# A minibinder against an Actinomycetota tyrosine phosphatase domain

Target sequence: MSATNLLIHHLTLMTTSTKENYMYPQLFSMIAPNLFQGGTDDLDVIHLPVTNNRKRTDLPFDSIVTMYAWARPADWNVQEFRYGVPDASITDIDLTRLREAVEFAYSRWKSGDRVLIRCQAGLNRSGLVTALLLIKDGHSPESAISMIRSGRGDDALFNTSFTDWLIAEAQTFLNTSPSQKAA

Starting binder sequence: MKKLSEMKSFELGQVGKYAIKVIKPDPDGESGPTVVWILNMETDEVVIMEAEDADPVIEELKKL

This is the structural model for those sequences.
């Protein structure tokens, strides 16, 4: 390989990597053993009208929480809990449904599943649920936020409505008894 | 007799070789599509169809 070709190759990788790292450095990140946070690939967003056929896409996870209503459903072999919510105020989120998502994910995670928590960008909505899992597992809210940012980048959990609520309310939320939610 | 259109957003069904999920947005969540996700278990082909009422889709699948 000539020196000129090596240089061109190097510059190409830098330019592409810089653009991708600035917006979406990677789709999924491990936050703790068997616990992943991520977004939804644009090719996996549901576009209407839905007219395409595809081969089954096996994501490398046993269980998924999906906080983005437009994400394609997980394939047949994956246990999925779906609760799409806006990336806005915590007051737009039904805490009963949020608790159900956390209980689903925590149970699967502690059973040894590879668990993905995803939303559209993989930053705020997925960070909220991931943080709750870490706090339920014994981390402080500040430690949970720091772990998520270490894995997803400094922009993870930039939604201050969510981080303020996590610091102020998450432990109380998790300590409220969820065991008997009658239908 | 349970209709797929009456199922919650994550429930599996089967009609012959087809595995079926019905996906609905939560009433309390963001807006989103209502779809039927259909896997042909013989070919691994997946079709996602917009369907406000999944029962007509099921009846057509039974004809295949």
């Amino acid at each position: 390989m000539s020196a000129t070709n090596l240089l061109i190759h190097h510059l190409t990788l830098m330019t592409t990597s810089t653009k991708e790292n600035y917006m979406y450095p990677q789709l999924f990140s491990m936050i703790a053993p068997n616990l992943f946070q991520g977004g939804t690939d644009d090719l996996d967003v549901i576009h209407l009208p839905v007219t395409n056929n595809r081969k089954r896409t096996d994501l490398p996870f046993d269980s998924i929480v999906t906080m983005y209503a437009w994400a394609r459903p997980a394939d047949w072999n994956v246990q999925e809990f779906r609760y799409g919510v806006p990336d806005a105020s915590i007051t737009d989120i039904d805490l009963t449904r949020l608790r159900e998502a956390v209980e689903f994910a925590y149970s699967r995670w502690k059973s040894g599943d590879r668990v993905l928590i995803r939303c559209q960008a993989g930053l705020n909505r997925s960070g909220l649920v991931t943080a709750l899992l870490l706090i339920k597992d014994g981390h402080s809210p500040e430690s949970a936020i720091s772990m998520i940012r270490s894995g997803r980048g400094d922009d993870a959990l930039f939604n201050t409505s969510f981080t303020d609520w996590l610091i102020a309310e998450a432990q109380t939320f998790l300590n409220t008894s969820p065991s008997q939610k009658a239908a | 007799m349970k209709k797929l259109s009456e199922m919650k957003s994550f429930e599996l069904g089967q009609v012959g070789k087809y595995a079926i999920k019905v996906i609905k947005p939560d009433p309390d969540g963001e807006s989103g599509p209502t779809v039927v996700w259909i896997l042909n278990m013989e070919t691994d082909e997946v079709v996602i169809m917009e369907a406000e009422d999944a029962d007509p889709v099921i009846e057509e699948l039974k004809k295949l």

The target is a tyrosine-specific protein phosphatase domain-containing protein from Actinomycetota, possibly a single domain of it, and the binder has 64 residues. The site centres on the target loop from A69 to W76, which includes two tryptophans, W70 and W76. Around it lie a strand carrying E80, R82 and Y83, the loop residues G84 to P86 and D94, a further loop around V50, and the helical residues R97 and R125. The binder meets this surface with four strands and the loop between strands 2 and 3.

Every structure and binding outcome here comes from computation, not experiment. Each round makes one or more replacements in the binder and is compared with the running best.

## The strands facing target W76

Round 1 makes L12->F, which is predicted to be neutral. On strand 1, leucine and phenylalanine both rest against target W76, so the aromatic ring appears to add little. Elsewhere, binder F10 loses contact with target E80, and binder V47 with target N53. The starting design remains the running best.

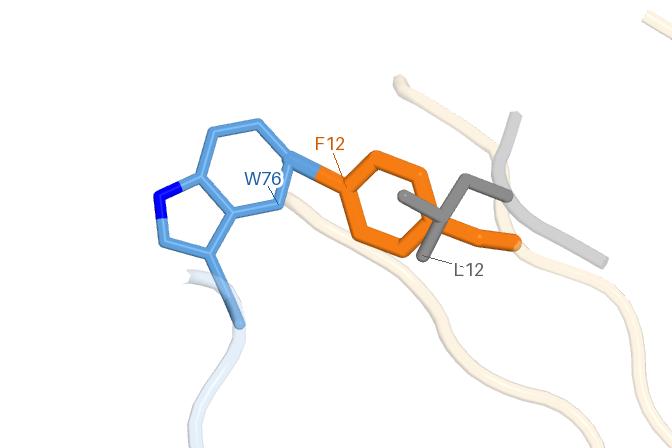
L12->F beside target W76, with the old side chain in gray, the new one in orange and the target in blue. In every panel, a dashed line is a polar contact in that particular model; a bond that most other predictions lack is treated as absent in the text.

In round 2, L39->I sends computed binding sharply down. Binder L39, on strand 3, lies against target W76, whereas the isoleucine variant cannot be placed reliably on the target. The two side chains are equal in size and similarly hydrophobic, which suggests that shape matters: isoleucine branches nearer the backbone and may fit the indole ring poorly. Leucine stays.

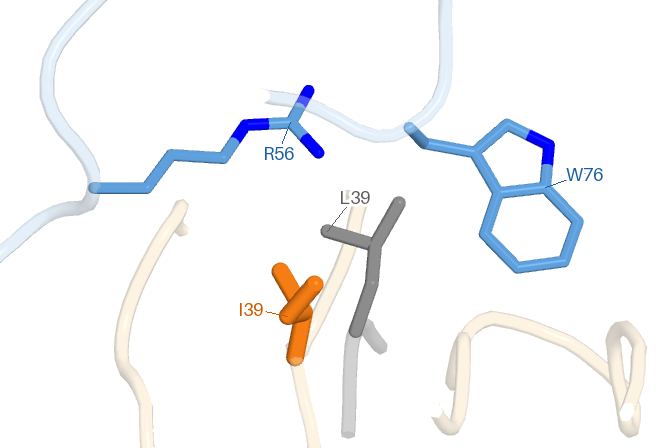
L39->I with target R56 and W76.

Round 3 tries W37->Q, and the variant is predicted to bind better. The strand 3 tryptophan lies across target R72, P73, A74 and D75, while glutamine keeps P73 and reaches W76. Binder E45 also gains a contact with target K55, and binder F10 loses target E80. A slimmer, flexible side chain may let the sheet settle more comfortably against this loop, even though it covers less of it. Q37 is carried forward.

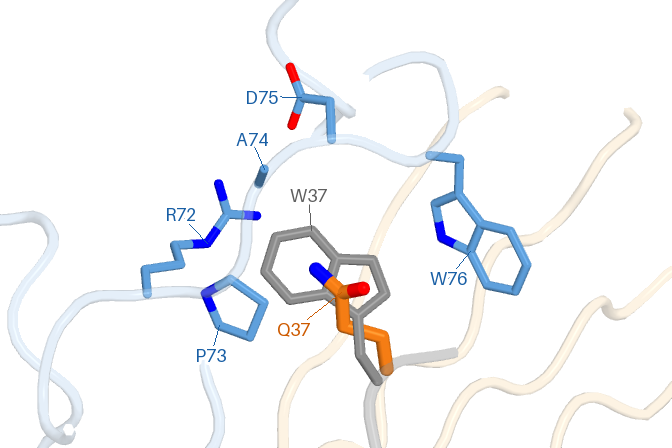
W37->Q along the target loop from R72 to W76.

K21->I, in round 4, is expected to reduce affinity greatly. The strand 2 lysine leans on target W76, and in the starting design it also hydrogen-bonds to the backbone of target A74. With isoleucine, no dependable complex emerges. Lysine can lay its long carbon chain on a ring and still offer an amine to a carbonyl, and isoleucine probably fails for lack of that reach and polar tip. K21 is retained.

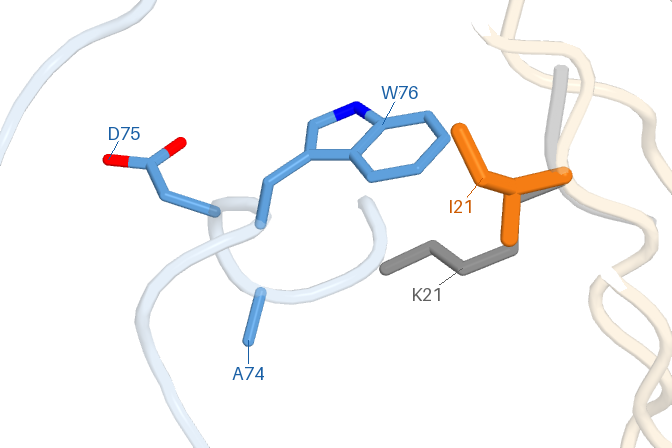
K21->I near target A74, D75 and W76, with the variant overlaid on the earlier design's pose.

## The binder loops near target W70 and R97

Round 5 introduces P33->K, which ranks far lower. The loop proline sits against target I46 and W70, and the lysine variant has no well-defined binding mode. A charged group is plausibly unwelcome on this nonpolar patch, although loss of proline's rigidity is not ruled out by this round alone. The replacement is dropped.

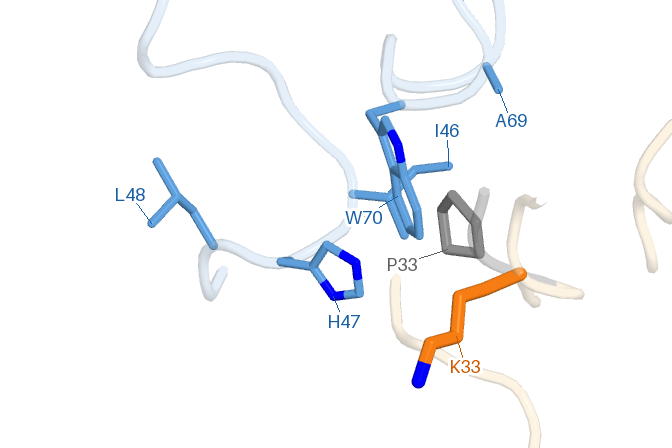
P33->K among target I46, H47, L48, A69 and W70.

With K8->I in round 6, computed binding is essentially unchanged. This loop lysine has no stable contact with the target, and isoleucine only grazes target R82 and R97. The contact between binder E45 and target K55 disappears without evident cost. Position 8 seems peripheral, and the running best keeps its lysine.

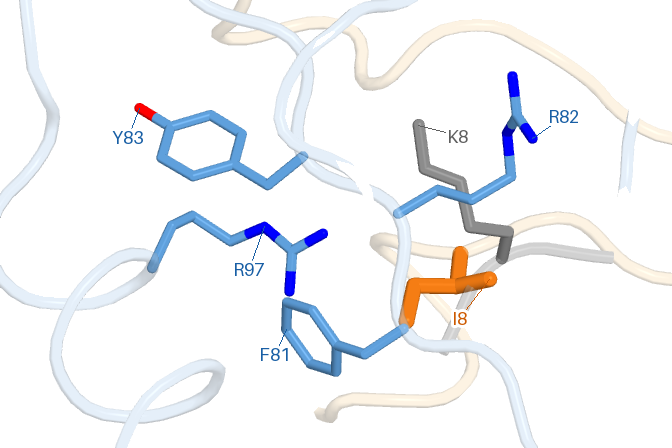
K8->I with target F81, R82, Y83 and R97.

Round 7 makes P33->I, a replacement predicted to be beneficial. Isoleucine stays on target W70 but gives up target I46. Hydrogen bonds appear elsewhere, from binder K21 to the backbone of target A74, from binder Q37 to target D75, and between the backbone of binder T43 and target K55. Binder L12 meanwhile leaves target W76.

Read alongside the lysine variant, this suggests that position 33 needs a nonpolar side chain more than it needs the proline ring. The distant changes hint that some of the gain comes from a shift in how the whole binder sits. I33 joins the running best.

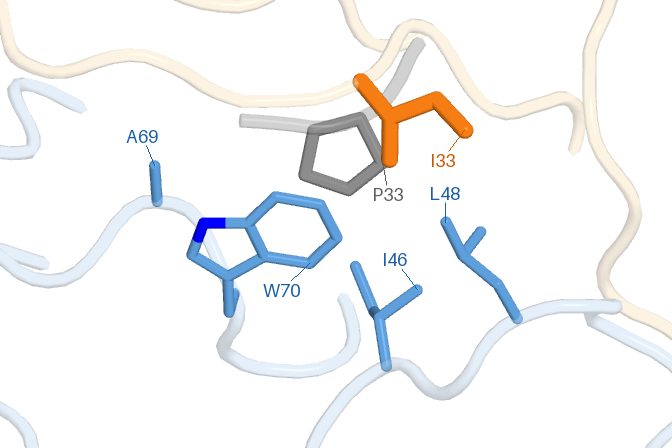
P33->I with target I46, L48, A69 and W70.

## The sheet across the central target loop

In round 8, V46->S is predicted to be strongly deleterious. The strand 4 valine contacts target R56 and W76, and its backbone hydrogen-bonds to that of target R54. Serine loses these contacts and pairs with the backbone of target N53 instead.

The disturbance spreads. Binder I23 leaves target R82, binder V35 leaves target P73, and binder S31 trades its backbone hydrogen bond to target W70 for simple packing. A new salt bridge from binder E30 to target R125 and a contact from binder I33 to target L48 do not compensate. The small polar side chain probably removes hydrophobic support that holds the sheet in position, so V46 is kept.

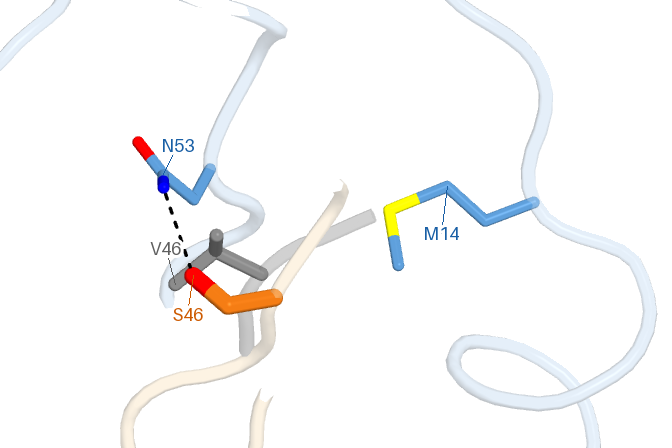
V46->S with target M14 and N53, with the old binder overlaid on the new pose.

V35->W, in round 9, is expected to enhance affinity. The strand 3 valine touches target I46 and P73. Tryptophan instead extends along target A71, R72 and P73 and hydrogen-bonds to the A71 backbone. An indole offers both a broad face and a hydrogen-bond donor, a combination that likely suits this exposed loop.

Binder L12 also regains target W76, and binder K21 moves its hydrogen bond from the backbone of target A74 to that of W76. Binder E30 gives up its packing and hydrogen bond at target A69 and comes to rest on target W70. W35 is carried forward.

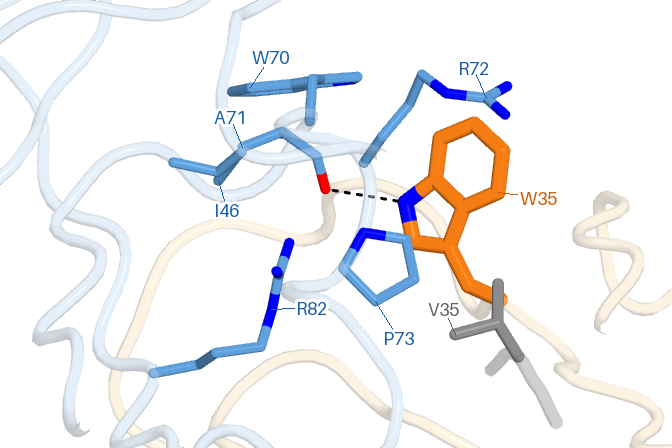
V35->W with target I46, W70, A71, R72, P73 and R82.

## Strand 1 beside target E80, R82 and W76

Round 10 tests F10->G, and computed binding goes down. The phenyl ring lies against target E80 and R82, whereas glycine makes no lasting contact. The carbon portions of charged side chains can be useful packing surfaces, and losing them likely explains the drop. Glycine may also loosen the strand. F10 stays.

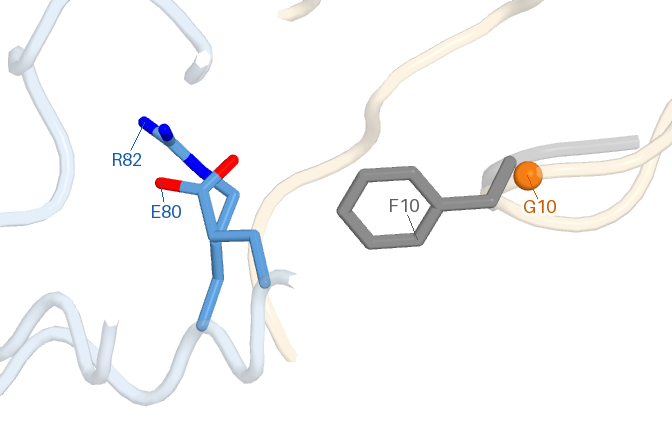
F10->G opposite target E80 and R82.

L12->R ranks about level with the running best in round 11. Arginine contacts target W76 just as leucine does, while binder I48 loses its contact with target R72. Aliphatic, aromatic and positively charged side chains have now fared alike at position 12, which suggests that it asks only for some surface to set against the ring. The running best is unchanged.

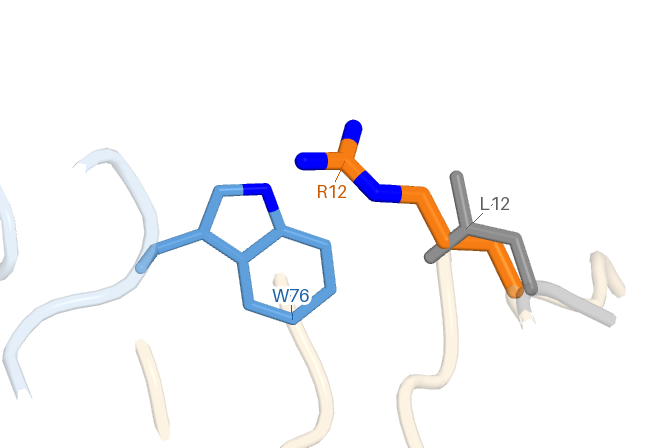
L12->R beside target W76.

## The target loop from A69 to P73

Round 12 makes G32->P, and the variant is predicted to bind much worse. The loop glycine only brushes target A69 and W70, yet with proline the binder finds no convincing placement. Such light contacts do not explain the loss. Glycine may permit a backbone conformation or a close approach that proline prevents, and it is retained.

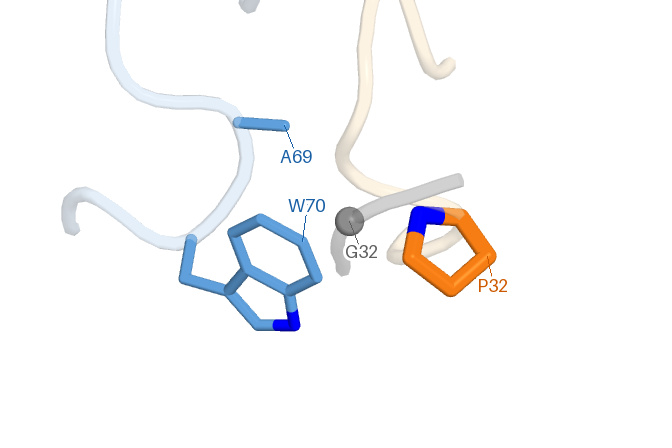
G32->P near target A69 and W70, with the variant superposed on the earlier design's pose.

With W35->R in round 13, computed binding falls steeply. Tryptophan covers target A71, R72 and P73 and bonds to the A71 backbone, while the arginine variant yields no trustworthy complex. Arginine can also donate hydrogen bonds, but it lacks the broad ring and would bring positive charge close to target R72. Either difference could account for the result. W35 remains.

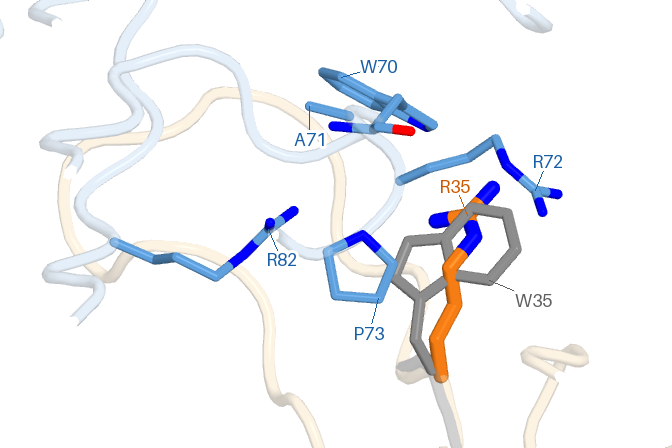
W35->R with target W70 to P73 and R82, with the variant placed on the earlier design's pose.

## Strand 4 and the loop facing target D94 and R97

In round 14, V47->L ranks lower. The strand 4 valine makes only glancing contact with target V50, and leucine has no steady partner on the target. Binder F10 also loses target R82. The local contacts say little about the cause, though a small shift of the sheet is possible. Valine is kept.

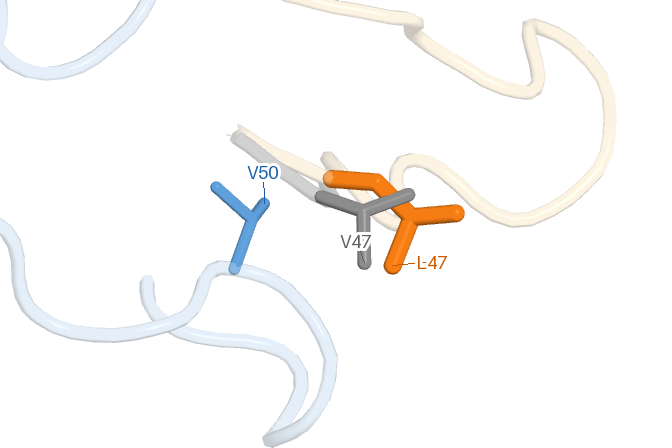
V47->L near target V50.

Round 15 combines D26->I + V46->M + V47->N, and the set is predicted to be highly deleterious. In the running best, binder D26 contacts target Y83 and R97 and forms a salt bridge with the latter. Binder V46 rests on target W76, and binder V47 skims target V50. The variant's position on the target is too uncertain for its contacts to be read.

Isoleucine cannot form the salt bridge, methionine may fit poorly beside the tryptophan, and asparagine is less suited to a strand than valine. None of these replacements is tested alone, so the loss cannot be assigned to any one of them. All are discarded.

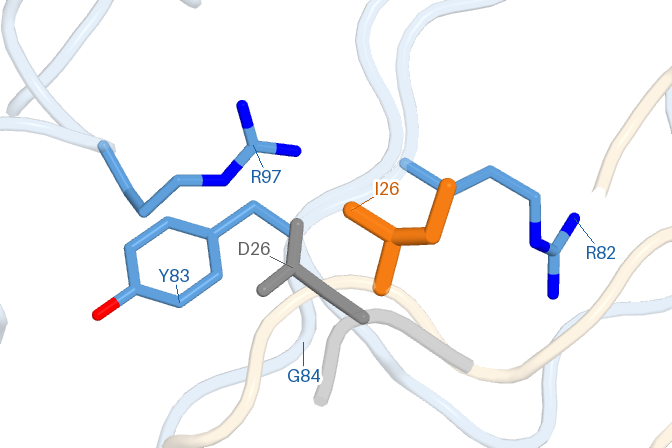
D26->I with target R82, Y83, G84 and R97, with the variant overlaid on the earlier design's pose.

Round 16 combines L12->K + D28->K + I48->T, and computed binding goes up. Binder D28 touches target R97 but also lies close to the like charge of target D94, whereas K28 contacts both residues. Binder K12 keeps the contact with target W76, and binder T48 sits against target R72 and P73 as isoleucine does. Relief of repulsion near target D94 is a plausible reason for the gain, but no variant isolates it. All three replacements are carried forward.

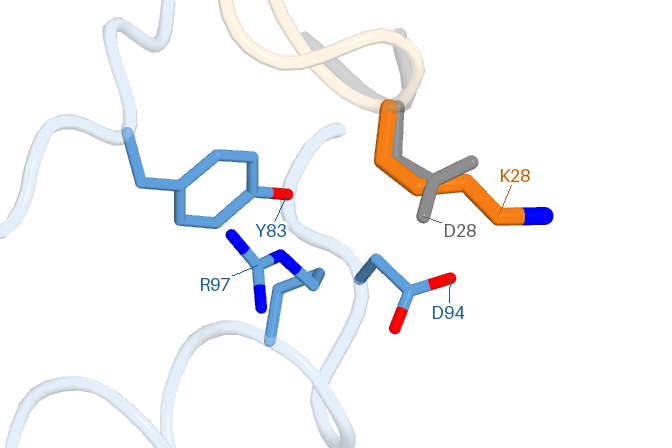
D28->K with target Y83, D94 and R97.

## The whole interface

The best design overall comes from round 16 and is predicted to bind far better than the start, with a confidently modelled interface. It carries L12->K + D28->K + P33->I + V35->W + W37->Q + I48->T.

Final binder sequence: MKKLSEMKSFEKGQVGKYAIKVIKPDPKGESGITWVQILNMETDEVVTMEAEDADPVIEELKKL

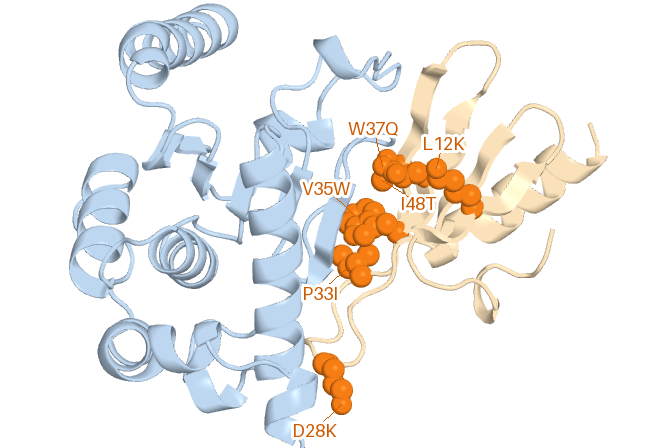
The final complex, with the target in pale blue, the binder in pale orange and the side chains that differ from the start as orange spheres.

The predictions favor a binder that closely surrounds target W76, here with binder K12, A19, K21, Q37, L39 and V46. Position 12 tolerates varied side chains. The preferences are much firmer for a long, amine-tipped lysine at 21, leucine at 39 and a hydrophobic valine at 46. At 37, glutamine is favored over the bulkier tryptophan.

Along target A69 to P73, the favored binder residues are glycine at 32, a nonpolar isoleucine at 33, and a tryptophan at 35 that both covers the loop and hydrogen-bonds to its backbone. Toward the edges, the predictions support a phenyl ring at binder position 10, against target E80 and R82, and valine at binder position 47. They are also consistent with an acid at binder position 26 facing target R97 and a lysine at 28 near target D94, although that evidence comes only from combined replacements.

The binder changes to avoid, on these predictions, are isoleucine at 21 or 39, positive charge at 33 or 35, proline at 32, serine at 46 and, less severely, glycine at 10 or leucine at 47.